Side-chain substitutions in a minibinder against a small heat shock protein

A tyrosine stood out in the target site, set on a helix among methionines, leucines and isoleucines, with a patch of strands nearby. The target was the 17.6 kDa class II heat shock protein from Pentapetalae, and the binder was a helical design of 67 residues. All structures and binding outcomes here were predicted by computer, not measured.

Target sequence: MDLGRFPIISILEDMLEVPEDHNNEKTRNNPSRVYMRDAKAMAATPADVIEHPNAYAFVVDMPGIKGDEIKVQVENDNVLVVSGERQRENKENEGVKYVRMERRMGKFMRKFQLPENADLDKISAVCHDGVLKVTVQKLPPPEPKKPKTIQVQVA

Starting binder: SKEERKKRKFIRTVEEKFLKFFGKKPSSEELSLVKKKIYNAPLKKAKRLAEKFIYLFFALYQQRIFQ

In silico complex, binder last:
């Protein structure tokens, strides 16, 4: 269930299980096909991850996606998931002809397994000029323990 | 054979893309799996398998950037 806990080799073996060709290419909602679509979206969604003294920042390119169309979620209490979708602005069915179509459209997505010291109750997200910044605060460090003094009993 | 040469090229592409993304080679187990799946697949599917490996490696390793 939590992909971050399984060895990568095991996940690869599960996701590369391919139905026989004669059965069909029609299992479009097969879990491995769904994850492959997401994996392609992730490869096309640039991001920087920045560690500050008290926070982690995830800066994700979401060009042309409005902030209210962006989803920021935490899965399994340890995976930050950001996603959005972009469509072409022009109505392609109303007498227009695209001479060249190079812009990436469709899903933009990234997943990041958070470190154990991430404070899941202190996550913020801001989108500005097509750039999503998600800030996750760190949990406070444990306080240093004072030395314990052991009293010597006199027998 | 010509088929084996093409499959070796697909495997090398997986390694090169992984190196470009992560600055290191896949583990021996991962590379062995790549070779096994690509060599055992029909040539027509071998290229698609290589692409799957590239995208899956990116997704899985990028997800685990703090490990």
């Amino acid at each position: 269930m939590d992909l971050g806990r399984f060895p990568i080799i095991s996940i690869l073996e599960d996701m590369l299980e391919v139905p026989e060709d004669h059965n069909n290419e029609k299992t479009r909602n097969n879990p491995s096909r769904v994850y492959m679509r997401d994996a392609k979206a992730m490869a096309a969604t640039p991001a920087d991850v920045i560690e500050h003294p008290n926070a982690y920042a995830f800066v994700v390119d979401m060009p042309g996606i409005k902030g209210d169309e962006i989803k920021v979620q935490v899965e399994n209490d340890n995976v930050l998931v950001v996603s959005g979708e972009r469509q072409r602005e022009n109505k392609e069915n109303e007498g227009v002809k695209y001479v060249r179509m190079e812009r990436r459209m469709g899903k933009f997505m990234r997943k990041f397994q958070l470190p154990e010291n991430a404070d899941l109750d202190k996550i913020s997200a801001v989108c500005h000029d097509g750039v999503l910044k998600v800030t996750v605060q760190k949990l406070p460090p444990p306080e240093p323990k004072k030395p314990k003094t052991i009293q010597v009993q006199v027998a | 054979s010509k088929e084996e040469r093409k499959k070796r090229k697909f495997i090398r592409t997986v390694e090169e893309k992984f190196l470009k993304f992560f600055g290191k080679k896949p583990s021996s187990e991962e590379l062995s799996l790549v070779k096994k799946k690509i060599y055992n697949a029909p040539l027509k599917k071998a290229k698609r398998l290589a692409e799957k490996f590239i995208y899956l490696f990116f997704a899985l390793y990028q997800q685990r950037i703090f490990q």

At the start, the binder's second and third helices lay against the target's helices, while its tail reached the strands around target V49 and Q113. Each variant was made from the best design so far, called the reference, and compared with it. Substituted positions always belonged to the binder.

1. The first variant changed K to R at position 52 and F to R at position 58. K52 had touched target L16 and M36, and the phenylalanine had covered target M42, A43 and R110. The pair appeared detrimental to predicted binding, and the starting design remained the reference. The variant could not be placed reliably, but trading a ring for a positive charge near target R110 was a plausible cost.

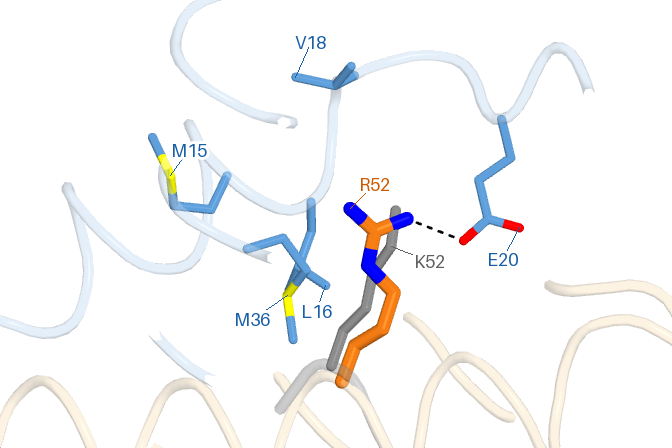
K to R at position 52, with the old side chain gray, the new one orange and target residues, including L16, E20 and M36, blue. Throughout, dashed lines are the polar contacts of just the one model drawn; some don't hold up in repeat predictions, and the text doesn't count them.

2. K to R at position 52 returned with F to A at position 53, where the ring had rested on target L16. Incorporating both boosted predicted affinity, and this became the reference. R52 formed a salt bridge with target E20 and hydrogen bonds to the backbone of target M15, L16 and V18, while A53 only grazed target L16. Removing the ring may have let the helices settle differently, although neither substitution was tested alone.

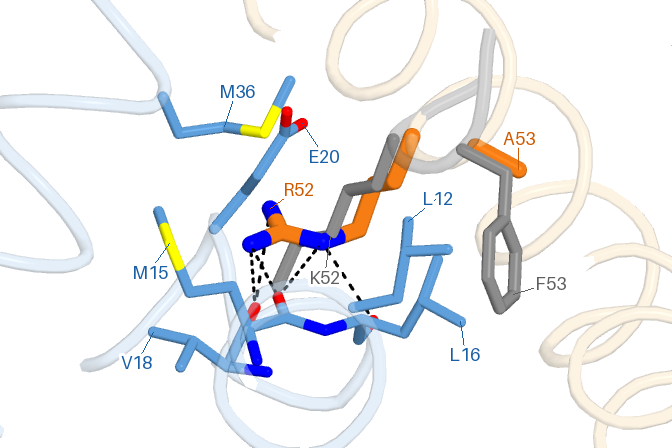
K to R at position 52 and F to A at position 53, near target M15, L16, V18 and E20.

3. Next came A to Y at position 59 and R to M at position 64. A59 had nestled among target Y35, A39 and M42; R64 had touched target I8 and hydrogen-bonded to the backbone of target L3 and F6. Introducing them greatly decreased predicted affinity, and neither was kept. No dependable arrangement emerged, leaving both crowding at 59 and lost hydrogen bonds as possible causes.

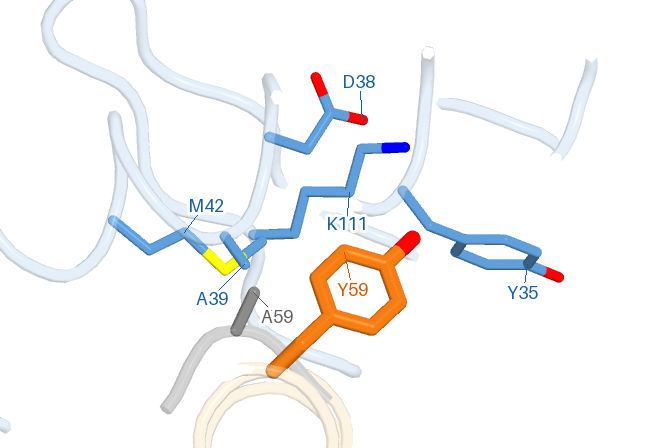
A to Y at position 59, among target Y35, A39 and M42.

4. A to Y at position 59 was then paired with E to P at position 30, whose glutamate had lain against target I8, I9 and L12. The bottom line was much poorer predicted binding, so the reference stood. Again the binder's placement was uncertain. Suspicion fell on the tyrosine, which this variant shared with the previous one.

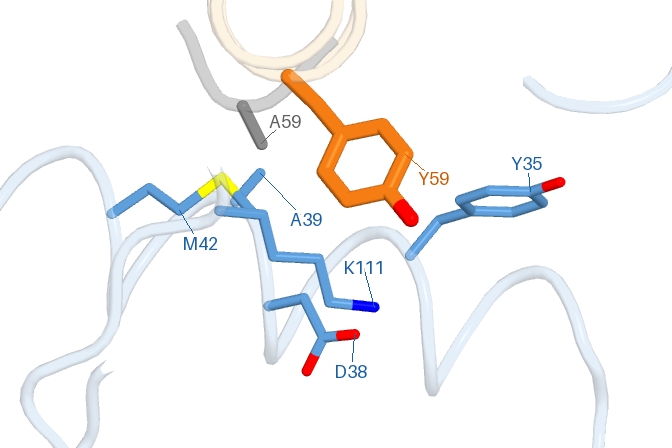
A to Y at position 59, with target Y35, D38, A39 and M42.

5. This variant combined A to Y at position 59, L to I at position 60 and Q to D at position 62. L60 had contacted target I8, I11 and Y35, and Q62 had hydrogen-bonded to target R110 and the backbone of target K111. With these substitutions, the complex was predicted to be far less stable, and they were dropped. Y59 reached target L3 and D38, and D62 formed a salt bridge with target R110, but binder I60 and L56 both lost target Y35. The large ring may have wedged the helices apart.

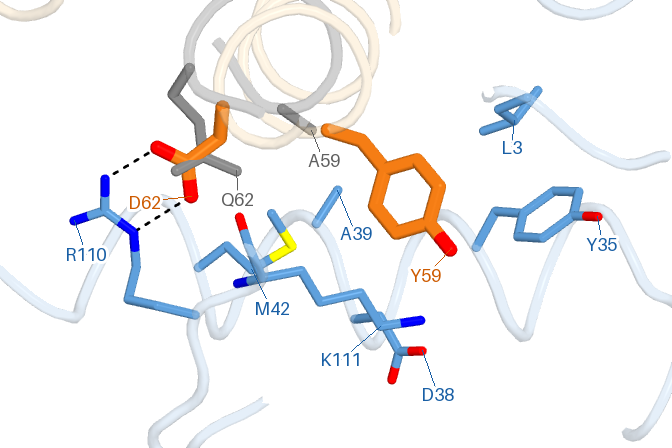
A to Y at position 59 and Q to D at position 62, near target Y35, M42 and R110.

6. F to R at position 58 joined A to Y at position 59, replacing neighbors that had both touched target M42. The pair was expected to lower affinity sharply and was discarded. R58 touched only target A43, Y59 added target D38, and binder Q62 lost its hydrogen bonds to target R110 and K111. Every tyrosine variant had fared badly whatever its partners, suggesting little room at 59.

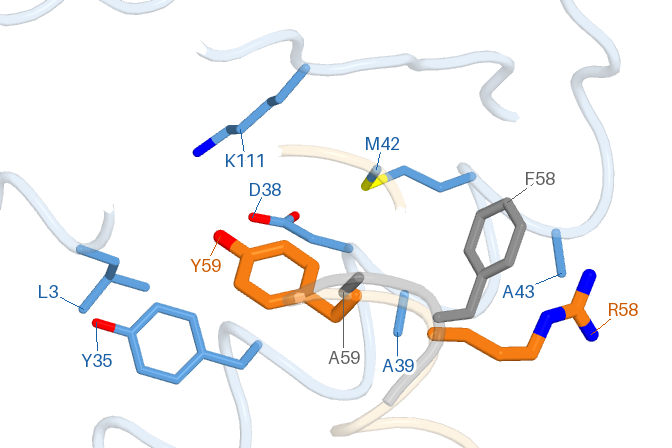
F to R at position 58 and A to Y at position 59, beside target Y35, A39, M42 and A43.

7. E to P at position 30 came with I to P at position 65. E30 had touched target I8, I9 and L12, and I65 had touched target V49 and F112. The prolines appeared beneficial to predicted binding, and both entered the reference. P65 kept the isoleucine's partners, while P30 met target L3; binder F22 gained target M1 and L3. Nonpolar cover for the target's N-terminus may have helped, as may a stiffer binder tail.

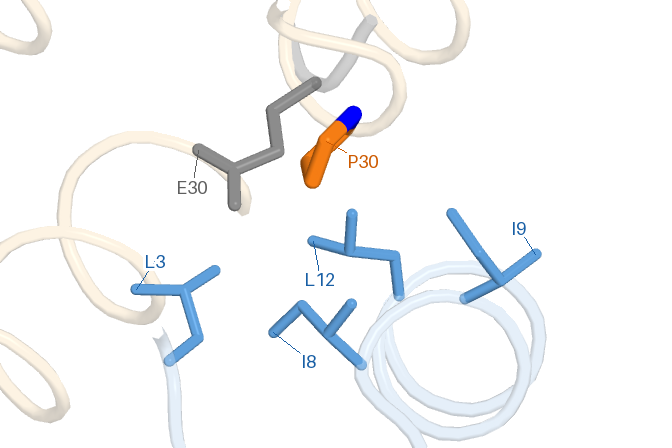
E to P at position 30, near target L3, I8, I9 and L12.

8. The substitutions were P to K at position 30, K to Y at position 37 and F to W at position 58. P30 had contacted target L3, K37 had touched target E13 and paired with target E17, and the phenylalanine had rested on target A43. Incorporating them strongly reduced predicted affinity, and none was retained. No trustworthy structure resulted, though removing a positive charge beside the target's glutamates could have contributed.

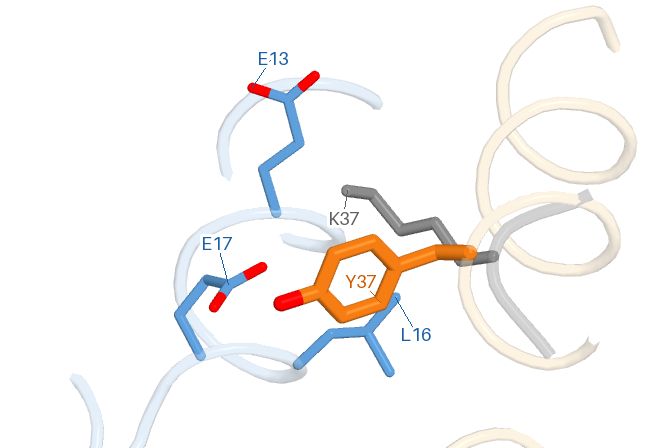
K to Y at position 37, laid onto the earlier design's pose, near target E13, L16 and E17.

9. This variant changed Y to L at position 55, L to A at position 60 and R to M at position 64. Y55 had spanned target M36, A39, K40 and A43, L60 had touched target I8, and R64 by now only brushed the target. Introducing the three increased predicted affinity, giving a new reference. L55 retained target M36, A39 and K40, A60 met target F6, and M64 lay against target M1 and F6. A smaller residue at 60 and a nonpolar one at 64 perhaps accommodated target F6 together, but the credit could not be divided.

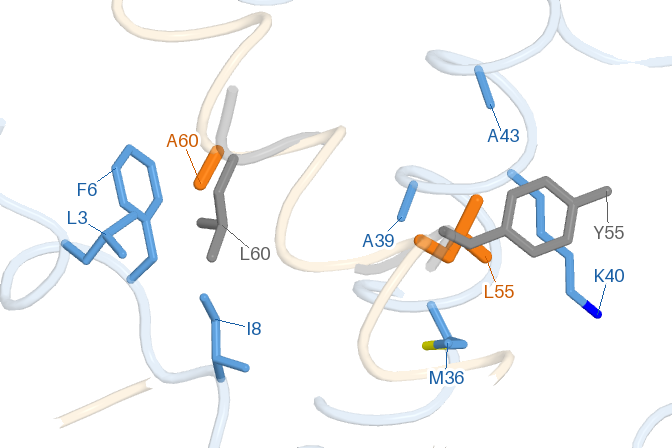
Y to L at position 55 and L to A at position 60, with target F6, I8, M36, A39 and K40.

10. Next were K to F at position 24, R to L at position 48 and L to N at position 55. K24 had no lasting partner, R48 had hydrogen-bonded to the backbone of target L16, and L55 had covered target M36, A39 and K40. The prediction came down to much poorer binding, and the reference held. None of the new side chains engaged the target steadily. Short, polar asparagine probably made a poor replacement for leucine on this largely nonpolar surface.

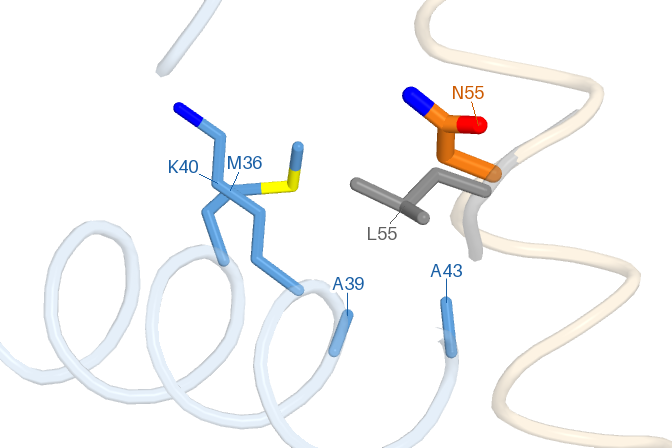
L to N at position 55, near target M36, A39, K40 and A43.

11. R to K at position 52 accompanied L to P at position 56. R52 had hydrogen-bonded to the backbone of target M15 and V18, and L56 had sat among target I8, I11, L12, Y35 and M36. Once the binder acquired both, the modelled complex was far less stable, and the variant was rejected. Its contacts could not be read reliably. Proline lacks a backbone amide hydrogen, so it likely disturbed the third helix besides removing a well-buried leucine.

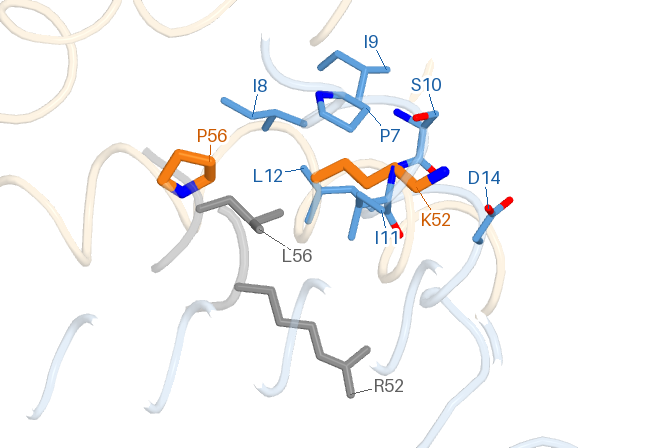
L to P at position 56 and R to K at position 52, laid onto the earlier design's pose, with target I8, I11 and L12.

12. This variant changed F to Y at position 18 and R to Y at position 48. F18 had touched target L3, and R48 had bonded to the backbone of target L16. The pair was expected to leave affinity about intact, and the reference stayed. Y18 still touched target L3, while Y48 leaned on target M15. The arginine's hydrogen bond therefore seemed replaceable, which pointed further toward position 55 in variant 10.

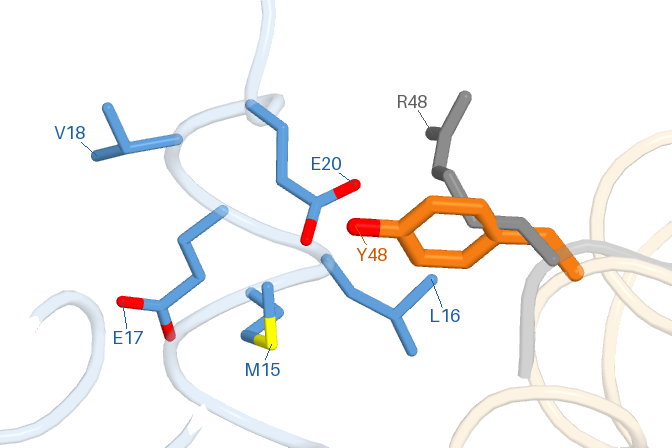
R to Y at position 48, near target M15, L16 and E17.

13. Here the substitutions were F to S at position 18, L to I at position 56 and F to W at position 57. Both phenylalanines had touched target L3, F57 had also met target I8, and L56 had filled the nonpolar hollow beside target Y35. The set appeared detrimental to predicted binding and was not adopted. S18 lost steady contact, I56 lost target I8 but gained a backbone hydrogen bond to target Y35, and W57 only skimmed target I8 and L12. Looser packing around target L3 and I8 was the likely cost.

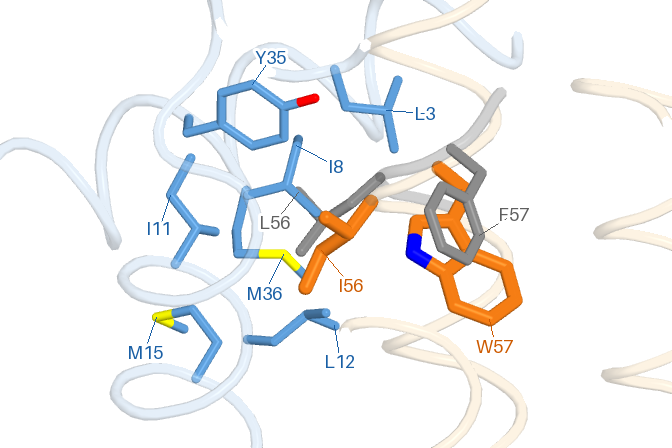
L to I at position 56 and F to W at position 57, among target L3, I8, L12 and Y35.

14. L to A at position 56 was combined with A to L at position 60 and Q to D at position 62. L56 had occupied its hollow, A60 had touched target F6, and Q62 had engaged target M42 and R110. Incorporating these reduced predicted affinity severely, and they were set aside. No reliable placement was found. A leucine one helical turn away apparently could not make up for the one removed, although any of the three might have contributed.

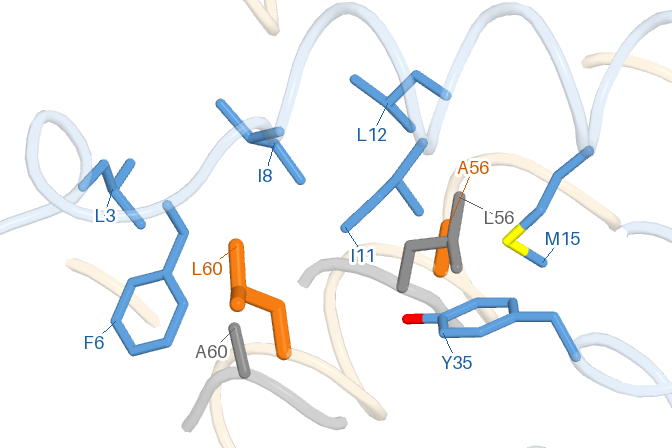
L to A at position 56 and A to L at position 60, near target F6, I8, L12 and Y35.

15. R to S at position 52 came with Q to D at position 62. R52 had lain against target M15 and M36, and Q62 against target M42 and R110, each with hydrogen bonds. Introducing them left predicted affinity essentially unchanged, and the reference was kept. S52 touched only target M15, and D62 formed a salt bridge with target R110. Unless the effects cancelled, neither original side chain was essential.

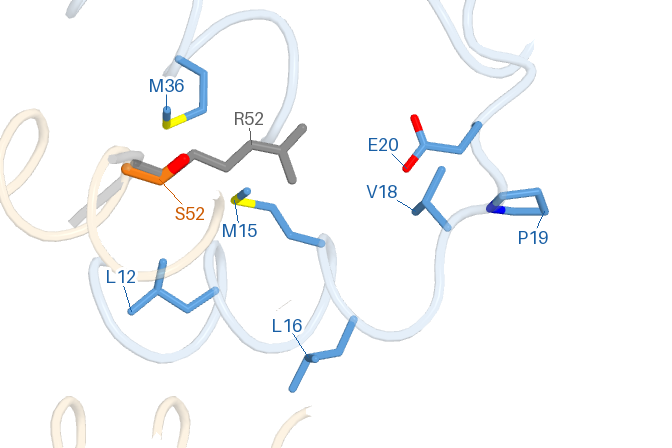
R to S at position 52, with target M15, V18, E20 and M36.

16. This variant changed A to F at position 53, A to I at position 60 and Q to D at position 62. A53 had scarcely reached target L12, A60 had met target F6, and Q62 had adjoined target M42 and R110. The net result was far poorer computed binding, so nothing was carried forward. F53 contacted target L12, M15 and L16, I60 added target I8, and D62 paired with target R110. However, binder P30 and L33 lost target L3 and I9 respectively, suggesting that the added bulk displaced the second helix.

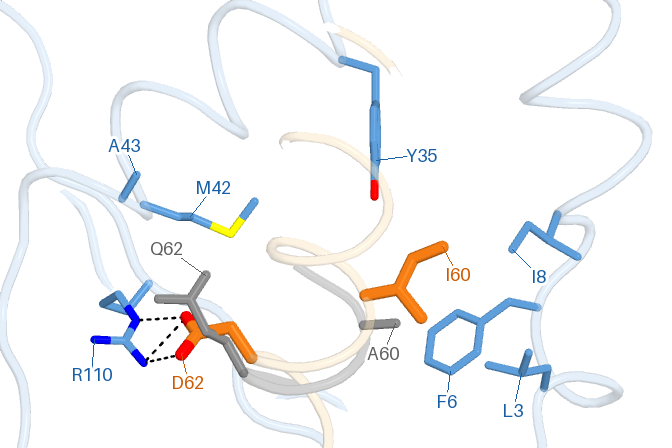
A to I at position 60 and Q to D at position 62, near target F6, I8, M42 and R110.

17. F to L at position 22 was tried with Q to D at position 62. F22 had covered target M1 and L3, and Q62 had bonded to target M42 and R110. With both in place, the complex was predicted to be much less stable, and the reference remained. The structure was too uncertain to interpret. Because D62 had been tolerated in variant 15, losing the ring at 22 was the likelier cause, alone or together with the aspartate.

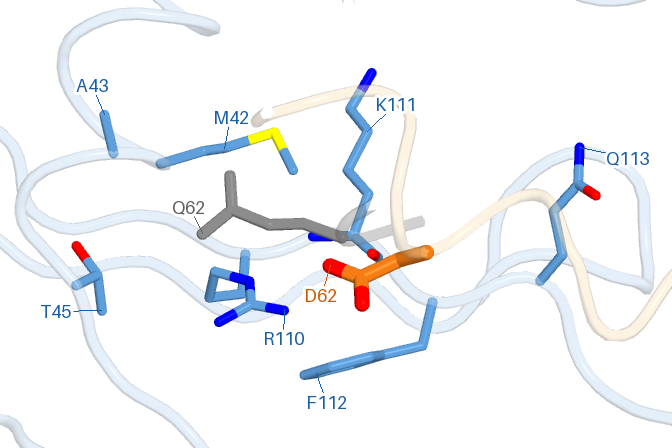
Q to D at position 62, laid onto the earlier design's pose, near target M42, R110 and K111.

18. K to R at position 24 joined R to L at position 52. K24 had made no regular contact, whereas R52 had engaged target M15, V18 and M36. These substitutions were expected to leave affinity much as it was, and they were not taken up. R24 found no steady partner, and L52 rested on target M36. As with serine, the arginine's hydrogen bonds at 52 seemed dispensable.

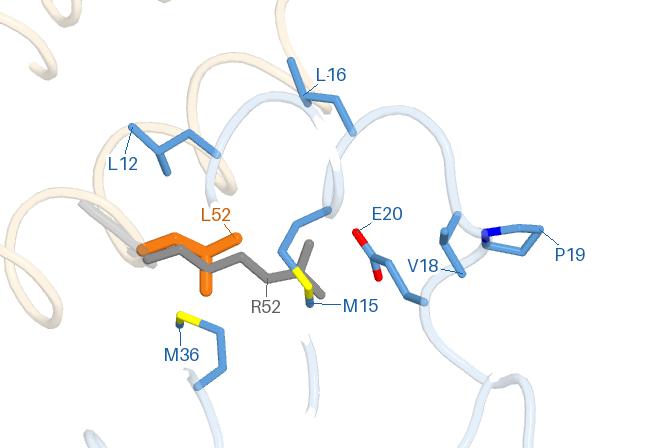
R to L at position 52, near target M15, V18 and M36.

19. This variant changed K to R at position 24, K to R at position 47 and L to A at position 56. Neither lysine had a steady partner, while L56 had contacted target I8, I11, L12, Y35 and M36. The combination appeared detrimental to predicted binding and was dropped. Neither arginine settled on the target, and A56 touched only target M15. The emptied hollow was the most plausible explanation.

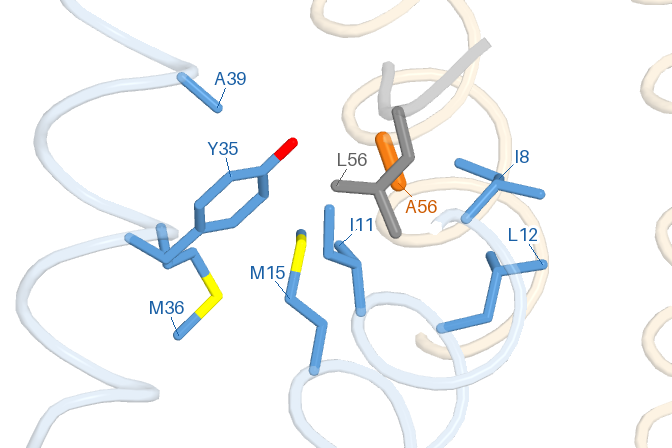
L to A at position 56, among target I8, I11, L12, M15, Y35 and M36.

The best design overall was variant 9, which was predicted to bind far better than the start and had a confidently modelled interface. It carried R52 and A53 from variant 2, P30 and P65 from variant 7, and its own L55, A60 and M64.

Final binder: SKEERKKRKFIRTVEEKFLKFFGKKPSSEPLSLVKKKIYNAPLKKAKRLAERAILLFFAAYQQMPFQ

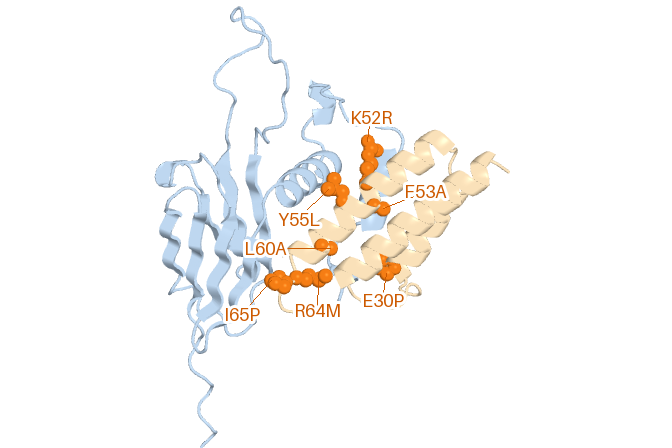
The whole final complex, with the target pale blue, the binder pale orange and side chains that differ from the start as orange spheres.

The predictions favored a mostly nonpolar face with carefully matched side-chain sizes. At its center, binder L56 fitted among target I8, I11, L12, Y35 and M36, supported by leucine at 55, phenylalanines at 57 and 58, and small alanines at 53, 59 and 60. Binder F22, P30, M64 and an aromatic ring at 18 covered the target's N-terminal residues. On the strand side, binder Q63 paired backbone to backbone with target Q113, and binder F66 lay against target V49, Y56, F58 and P115, although neither binder position was varied. Positions 48 and 52 tolerated quite different side chains, whereas aspartate at 62 never came with a predicted gain despite its salt bridge.

The predictions disfavored variants with tyrosine at 59, renewed bulk at 53 and 60, asparagine at 55, arginine or tryptophan at 58, no ring at 18 or 22, or any tested replacement for L56. Since the substitutions came in groups, these preferences remained inferences, best supported for keeping leucine at 56 and a small side chain at 59.